# Redesigning a minibinder for a HEAT repeat protein

A tyrosine on one helix of a Paenibacillus HEAT repeat domain-containing protein offers a binder both an aromatic ring and a hydroxyl. An 86-residue minibinder approaches this site with its helices 3 and 4.

Target: MNDPREFLPFCAVRALGAYYSYAKEDQQVMIQSIIKTAMNDSRWRMREASAMALQSIGEDGFALVRQLIDMWEEGANGFEQRAFVAALAHPPLLKKKENTLYCLQLATRIMESMGSGEVQYEDAEHFRVLSKGLEYSLSVFVASEPEAGFAMLEKFAKSPDNRIIKIVKSNLGKSRLSKKYALQVAEILKSLTIQERT

Starting binder: MSKREVIIEGLEELKKYVSKDKELSDMVDDILDVVKNNEMTKETLTKILKGLAVLFLQVKDPVAKKQAIELLHMVMDRIIEVEKKE

In silico complex, binder last:
């Protein structure tokens, strides 16, 4: 049974995201700290609340959420990176091409970091949680800008890292891509089969 | 007027706009109880803030929503003040 007090903190974090654009600058700094703490909570519902808070900030203005992500990106751990992509994988935020291109660029930097020879997240849970988030979120970005999005998936389909390949395969299987972009999906899946044989 | 009394008056005013909604009215009463019966420590103010944030999300009346924002401002300012002293 969920602790009723746990439900209250979840709602409060989400509500503070919706309030953020009304807050004074020093209040915004406090809200930023609360969201960052929630991004790193051991409880998945609290981590989800942090992503929802960022979504709400982005709905009030994409530049607002972009500023936060830009501020946090350097040195971000896997839980924080998951919160970024989960928040941005929200179609109301992806109506402008430039905003979706930002999301694809952010996802590319994260995927490159995960696939590098020295990429070690603080613990395996961070990598696992980030990977699960990317298994969904990339498909939302790709569907919003298919040309650049499929180029990104094609790039990572060539990765020697099976964990990166798993993320690519999962996104290619999402109905928003597999049903609408069947030819592009099939082409990348074919290239993955060829690579696995070599 | 003390900052506690200002917060109480703001909550009593907000309650007038949600009086027909038992859930919202009960939420306001719960927040009022915390404000009236506890010292305004950082812990207490954070509890009040969380209650106000939930109230803000659930209130639909535009006037009540604006009043919830004003209360959020006041409580956030108070938390910042308390943190500077700690």
């Amino acid at each position: 049974m969920n602790d009723p007090r746990e439900f209250l903190p979840f709602c409060a974090v989400r509500a503070l995201g919706a309030y953020y654009s009304y807050a004074k600058e020093d209040q915004q700094v406090m809200i930023q700290s609360i969201i960052k703490t929630a991004m790193n909570d051991s409880r998945w519902r609290m981590r989800e609340a942090s992503a929802m808070a960022l979504q709400s900030i982005g709905e009030d203005g994409f530049a607002l959420v972009r500023q936060l992500i830009d501020m946090w990106e350097e040195g971000a751990n896997g839980f924080e990176q998951r919160a970024f992509v989960a928040a941005l994988a929200h179609p109301p935020l992806l109506k402008k091409k430039e905003n979706t291109l930002y999301c694809l660029q952010l996802a590319t930097r994260i995927m490159e970091s995960m696939g590098s020879g020295e990429v070690q997240y603080e613990d395996a849970e961070h990598f696992r949680v980030l990977s699960k988030g990317l298994e969904y979120s990339l498909s939302v970005f790709v569907a919003s800008e298919p040309e650049a999005g499929f180029a990104m998936l094609e790039k990572f389909a060539k990765s020697p890292d099976n964990r990166i390949i798993k993320i690519v395969k999962s996104n290619l299987g999402k109905s928003r891509l597999s049903k609408k972009y069947a030819l592009q999906v099939a082409e990348i899946l074919k290239s993955l089969t060829i690579q696995e044989r070599t | 007027m003390s900052k506690r009394e200002v917060i109480i008056e703001g909550l009593e005013e907000l309650k007038k706009y949600v009086s027909k909604d038992k859930e919202l009215s009960d939420m306001v009463d719960d927040i009022l109880d915390v404000v009236k019966n506890n010292e305004m420590t950082k812990e207490t103010l954070t509890k009040i803030l969380k209650g106000l944030a939930v109230l803000f999300l659930q209130v639909k009346d535009p006037v009540a929503k604006k009043q919830a924002i004003e209360l959020l401002h006041m409580v956030m300012d108070r938390i910042i003040e308390v943190e500077k002293k700690e």

The tyrosine is the target's Y19. All structures and binding changes here are computed, not measured. Each design mutates the working design, the best binder so far, and replaces it only if predicted to bind better.

## M76L

Binder M76, on helix 4, rests against target Q27 and M30. Is leucine likely to gain or lose affinity?

Result: Likely to lose affinity. No reliable pose emerges, perhaps because branched leucine adapts less readily than methionine in this starting interface.

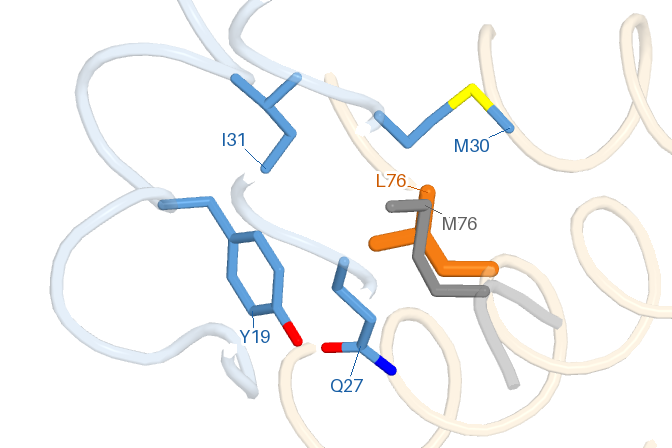
M76L near target Y19, Q27, M30 and I31, with the old side chain gray, the new one orange and target residues blue. These views use one predicted model apiece and draw its polar contacts as dashes; the discussion ignores those that don't recur across predictions.

## V82I

Binder V82, on helix 4, makes no lasting target contact. Does isoleucine gain or lose affinity?

Result: It loses predicted affinity. I82 also stays clear, while binder M76 adds contacts with target Y19 and I31. None of this explains the loss.

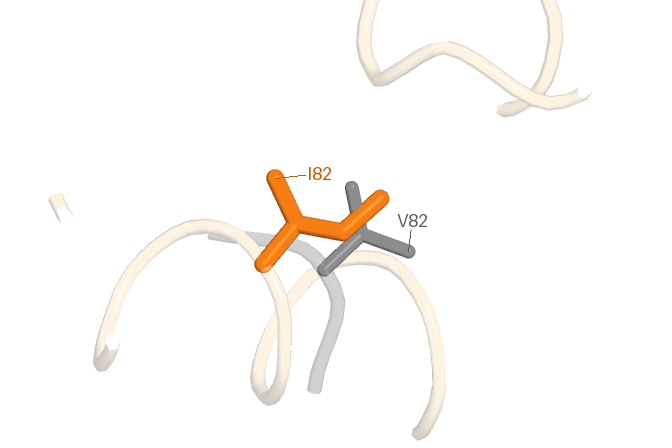
V82I, with no target residue close enough to draw.

## L49E/H73Y

Binder L49, on helix 3, touches target L16. H73, on helix 4, hydrogen-bonds to target Y19, Q27 and the Y22 backbone, and touches A23. Does binding go up, down or stay flat?

Result: Sharply down in the prediction, with no dependable pose. A charge beside leucine or disrupted hydrogen bonds could each be responsible.

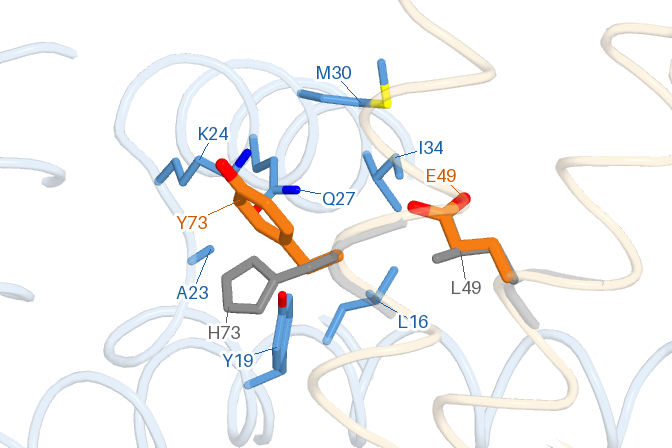
L49E/H73Y, placed in the working design's pose, near target L16, Y19, Q27 and M30.

## I80R

Binder I80, on helix 4, lies against target D26 and Q27. Is arginine likely to help or hurt?

Result: Likely to hurt badly. The pose becomes uncertain. Although arginine could pair with D26, the spot may need compact, nonpolar packing.

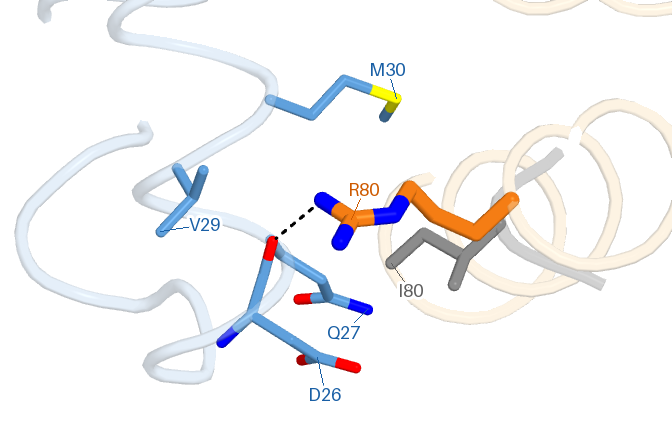
I80R beside target D26, Q27, V29 and M30.

## A53R

Binder A53, on helix 3, nestles against target L16. Does arginine gain or lose affinity?

Result: It loses a great deal of predicted affinity. No convincing pose forms, probably because a long, charged side chain cannot fit where a methyl group sat.

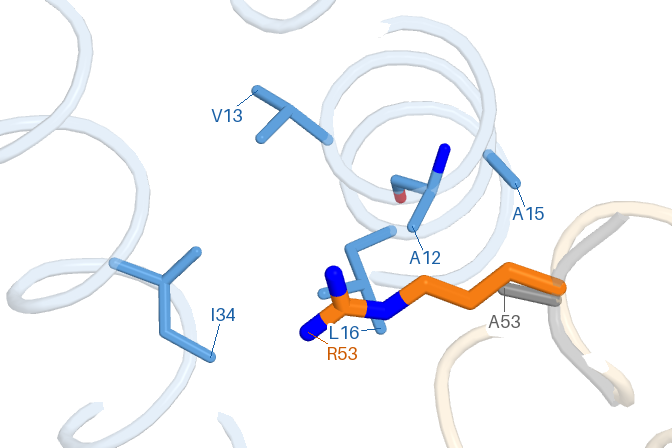
A53R, placed in the working design's pose, near target A12, A15 and L16.

## L57D

Binder L57, on helix 3, touches target A15. Does aspartate send binding up, down or nowhere?

Result: Up, by the prediction, and L57D joins the working design. D57 keeps the A15 contact and forms a salt bridge with target R14, a plausible source of the gain. Binder V54 also reaches target A12, and M76 reaches Y19 and I31.

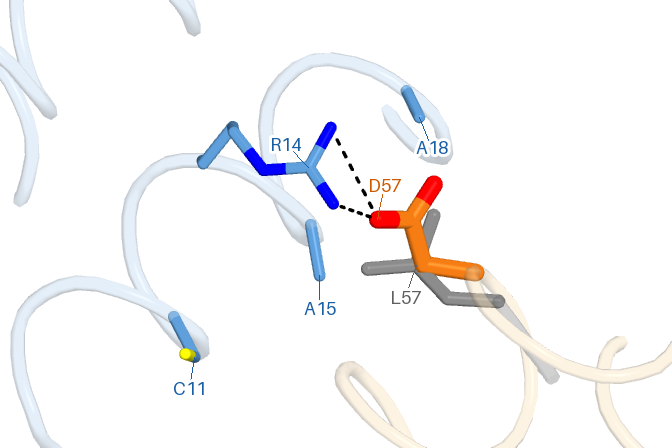
L57D beside target C11, R14, A15 and A18.

## K47T/D77R

Binder K47, on helix 3, grazes target E6 and F7. D77, on helix 4, forms a salt bridge with target K24 and a hydrogen bond to Q27, though it sits near the like-charged D26. Is the pair likely to gain or lose affinity?

Result: Likely to lose heavily, with no trustworthy pose. Reversing the charge facing K24 is the natural suspect, but K47T may contribute.

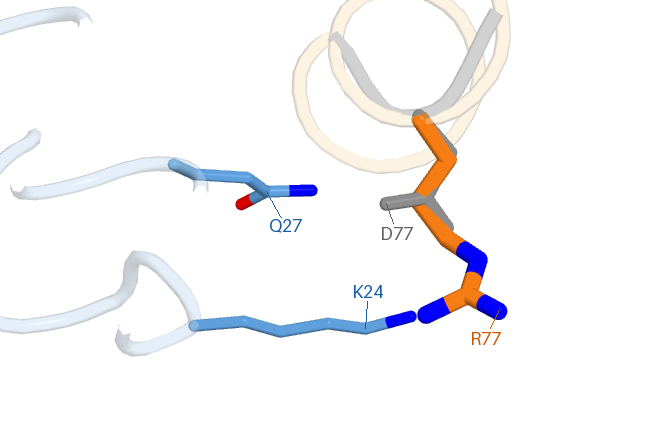
D77R, placed in the working design's pose, near target K24 and Q27.

## I69M/I80L

On binder helix 4, I69 touches target Y22, while I80 touches D26 and Q27. Does this pair gain or lose affinity?

Result: It loses predicted affinity by a wide margin, and the pose is unresolved. Both mutations stay hydrophobic, suggesting that shape matters at one or both positions.

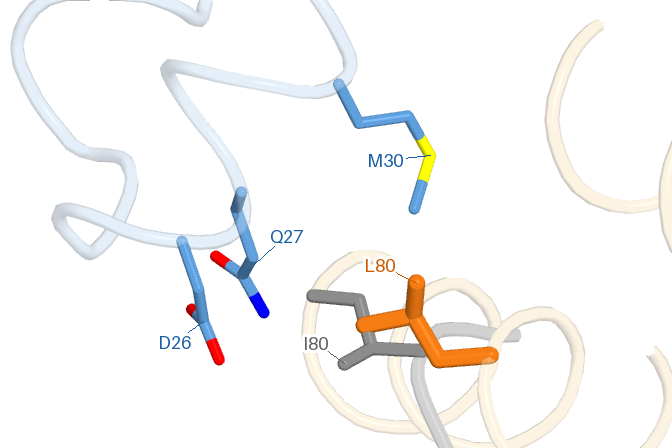
I80L beside target D26, Q27 and M30.

## K50Y

Binder K50, on helix 3, lies over target A12. Is binding up, down or flat with tyrosine?

Result: Far up in the prediction, so K50Y is carried forward. Y50 still covers A12, where a broad ring probably suits the nonpolar surface better than lysine. Binder H73 regains its bond to the target's Y22 backbone. The gain comes despite binder L49 slipping from target L16 and D57 losing its salt bridge.

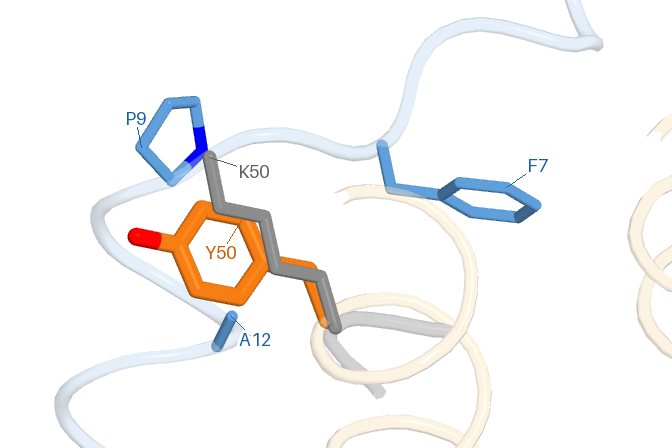
K50Y beside target F7, P9 and A12.

## F56D

Binder F56, on helix 3, meets target A18, Y19 and Y22. Is aspartate likely to gain or lose affinity?

Result: Likely to lose a lot. D56 holds no lasting contact, and binder I69 and H73 let go of target Y22. A short, charged side chain presumably cannot replace the ring, despite small contact gains elsewhere.

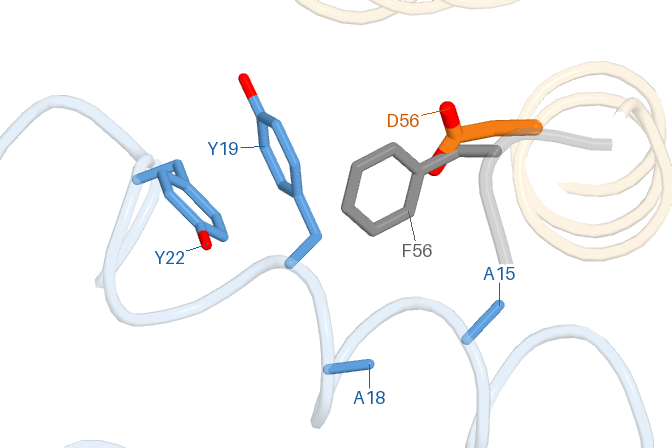
F56D near target A15, A18, Y19 and Y22.

## I69M

Binder I69 now leans on both target Y19 and Y22. Does methionine alone gain or lose affinity?

Result: It loses much predicted affinity. M69 touches both tyrosines, but binder F56 leaves target A18, and H73 trades its Y22 backbone bond for one to Q27. Isoleucine's stiffer shape may keep its neighbors aligned.

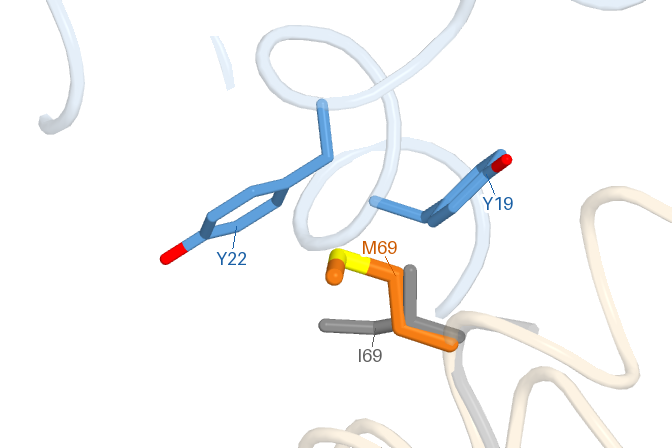
I69M beside target Y19 and Y22.

## L49F/M76L

Binder L49 only brushes target L16 and I34, while M76 contacts Y19, Q27, M30 and I31. Does the pair move binding up, down or neither?

Result: Down, as modelled. F49 settles against target L16, M30 and I34, but L76 misses I31 and binder A53 loses L16. The ring may crowd A53, though the two mutations' effects cannot be separated.

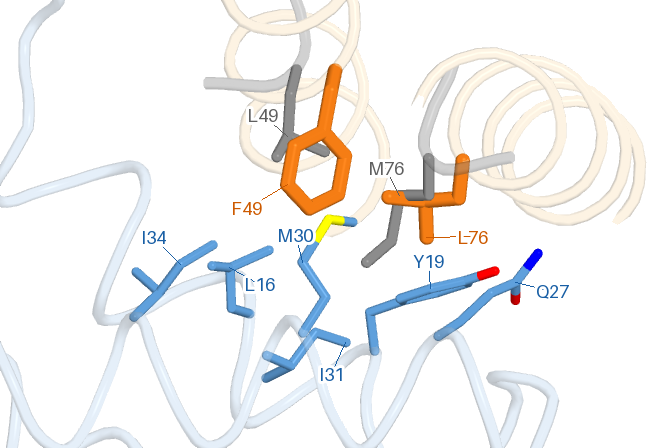
L49F/M76L near target L16, Y19, Q27, M30, I31 and I34.

## K85N

Binder K85, at the end of helix 4, has no regular partner on the target. Is asparagine likely to change affinity?

Result: Affinity probably holds, and the working design stays. N85 is also out of contact, so the lost charge seems unimportant.

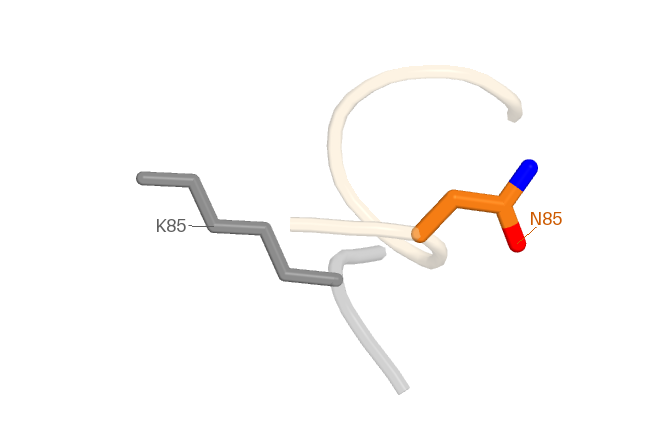
K85N, with no target residue in drawing range.

## E43D

Binder E43, early in helix 3, sits outside the interface. Does aspartate gain or lose affinity?

Result: Neither; predicted affinity is about the same, and E43 stays. D43 keeps the charge and likewise finds no partner.

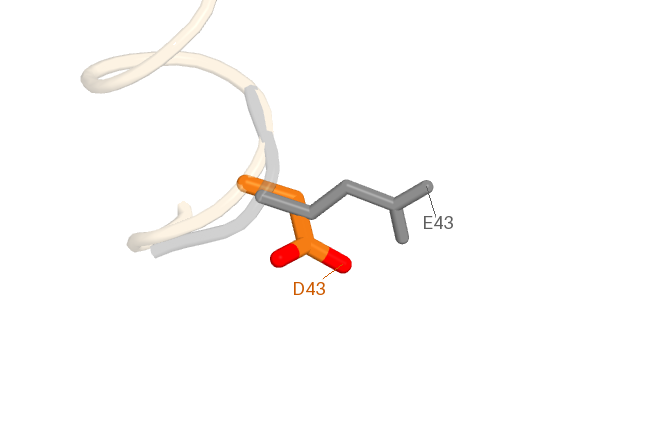
E43D, with no target residue near enough to show.

## G51R/M76L

Binder G51, on helix 3, skims target F7, and M76 still meets Y19, Q27, M30 and I31. Up, down or flat?

Result: Up in the prediction, and both mutations enter the working design. R51 and Y50 now touch target L8, while L76 keeps all but I31. Binder H73 drops its Y22 bond, adding one to target Q27 and a backbone bond with Y19. M76L's earlier showings hint that the reach to L8 drives the gain, but G51R is never tested alone.

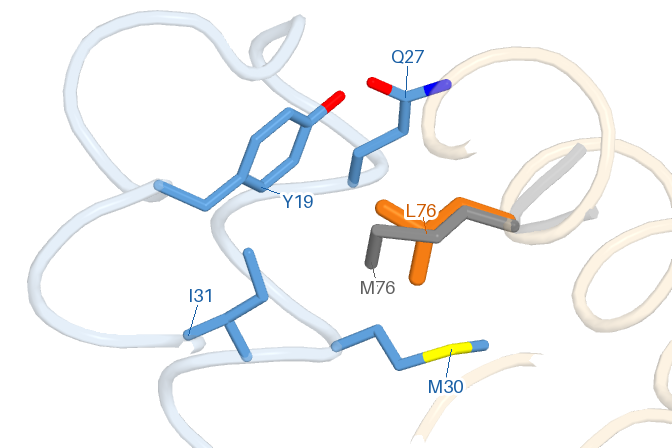
M76L beside target Y19, Q27, M30 and I31.

## F56R

Binder F56 still spans target A18, Y19 and Y22. Is arginine likely to gain or lose affinity?

Result: Likely to lose substantially. R56 reaches both tyrosines but not A18, and binder H73 loses its backbone bond with Y19, although L49 and Y50 pick up target L16. With both charges faring poorly, this patch appears to prefer a nonpolar ring.

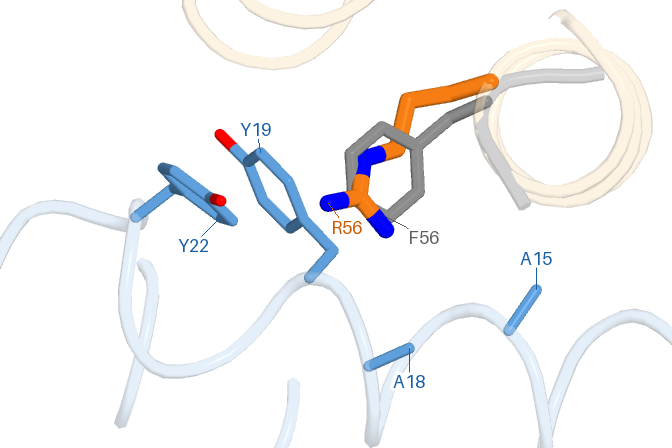
F56R near target A15, A18, Y19 and Y22.

## I69L

Binder I69 remains against target Y19 and Y22. Does its isomer leucine gain or lose affinity?

Result: It loses predicted affinity steeply. L69 touches the same tyrosines, but binder F56 again leaves target A18, and H73 loses its backbone bond with Y19. As with methionine, isoleucine's branching next to the backbone may be what is missing.

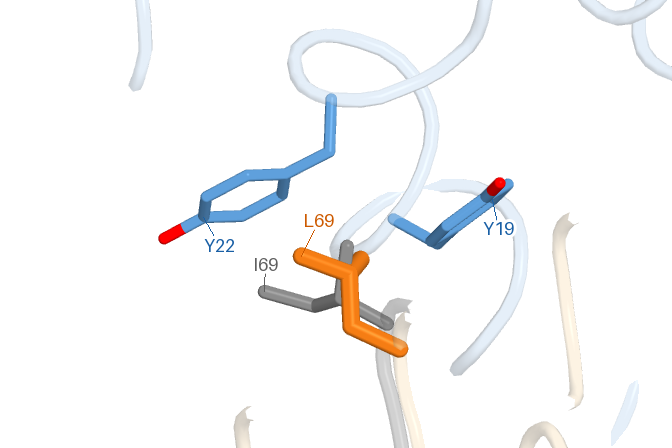
I69L beside target Y19 and Y22.

## D61E

Binder D61, in the loop between helices 3 and 4, has no persistent target contact. Up, down or flat with glutamate?

Result: Essentially flat in the prediction, so D61 stays. E61 is also out of contact, and binder H73 merely swaps a bond to target Q27 for one to the Y22 backbone.

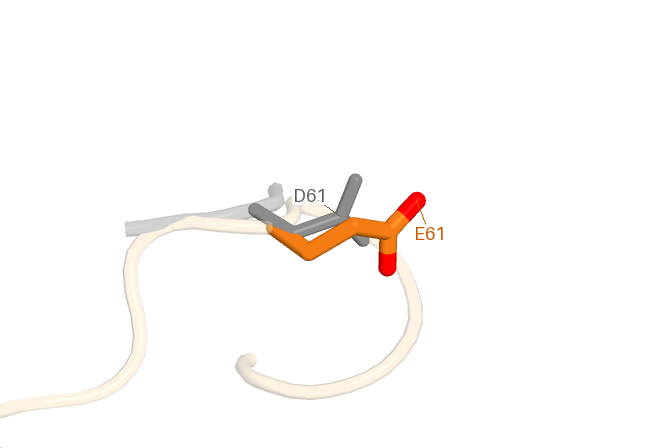
D61E, with no target residue close enough to draw.

## What this target wants

The best design carries K50Y, G51R, L57D and M76L. It has a confidently modelled interface and is predicted to bind far better than the start.

Final binder: MSKREVIIEGLEELKKYVSKDKELSDMVDDILDVVKNNEMTKETLTKILYRLAVLFDQVKDPVAKKQAIELLHMVLDRIIEVEKKE

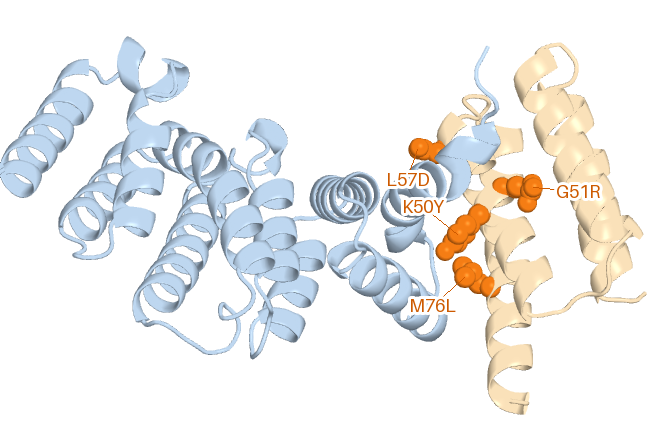
The final complex, with the target pale blue, the binder pale orange and side chains that differ from the start as orange spheres.

Around target Y19 and Y22, the predictions favor phenylalanine at binder position 56 and isoleucine at 69, with L72 and the hydrogen-bonding H73 alongside. Along target L8, P9, A12 and L16, they favor tyrosine at binder position 50 and a small residue at 53, possibly helped by arginine at 51. Near target A15, aspartate at 57 beats leucine, though its salt bridge does not persist.

Further along binder helix 4, the favored design sets nonpolar L76, I79 and I80 against target M30 and pairs D77 with target K24. Leucine at 76 succeeds only alongside G51R.

The predictions argue against arginine at binder positions 53 and 80, either charge at 56, and even conservative swaps at 69. Mutations away from the interface bring no predicted gain.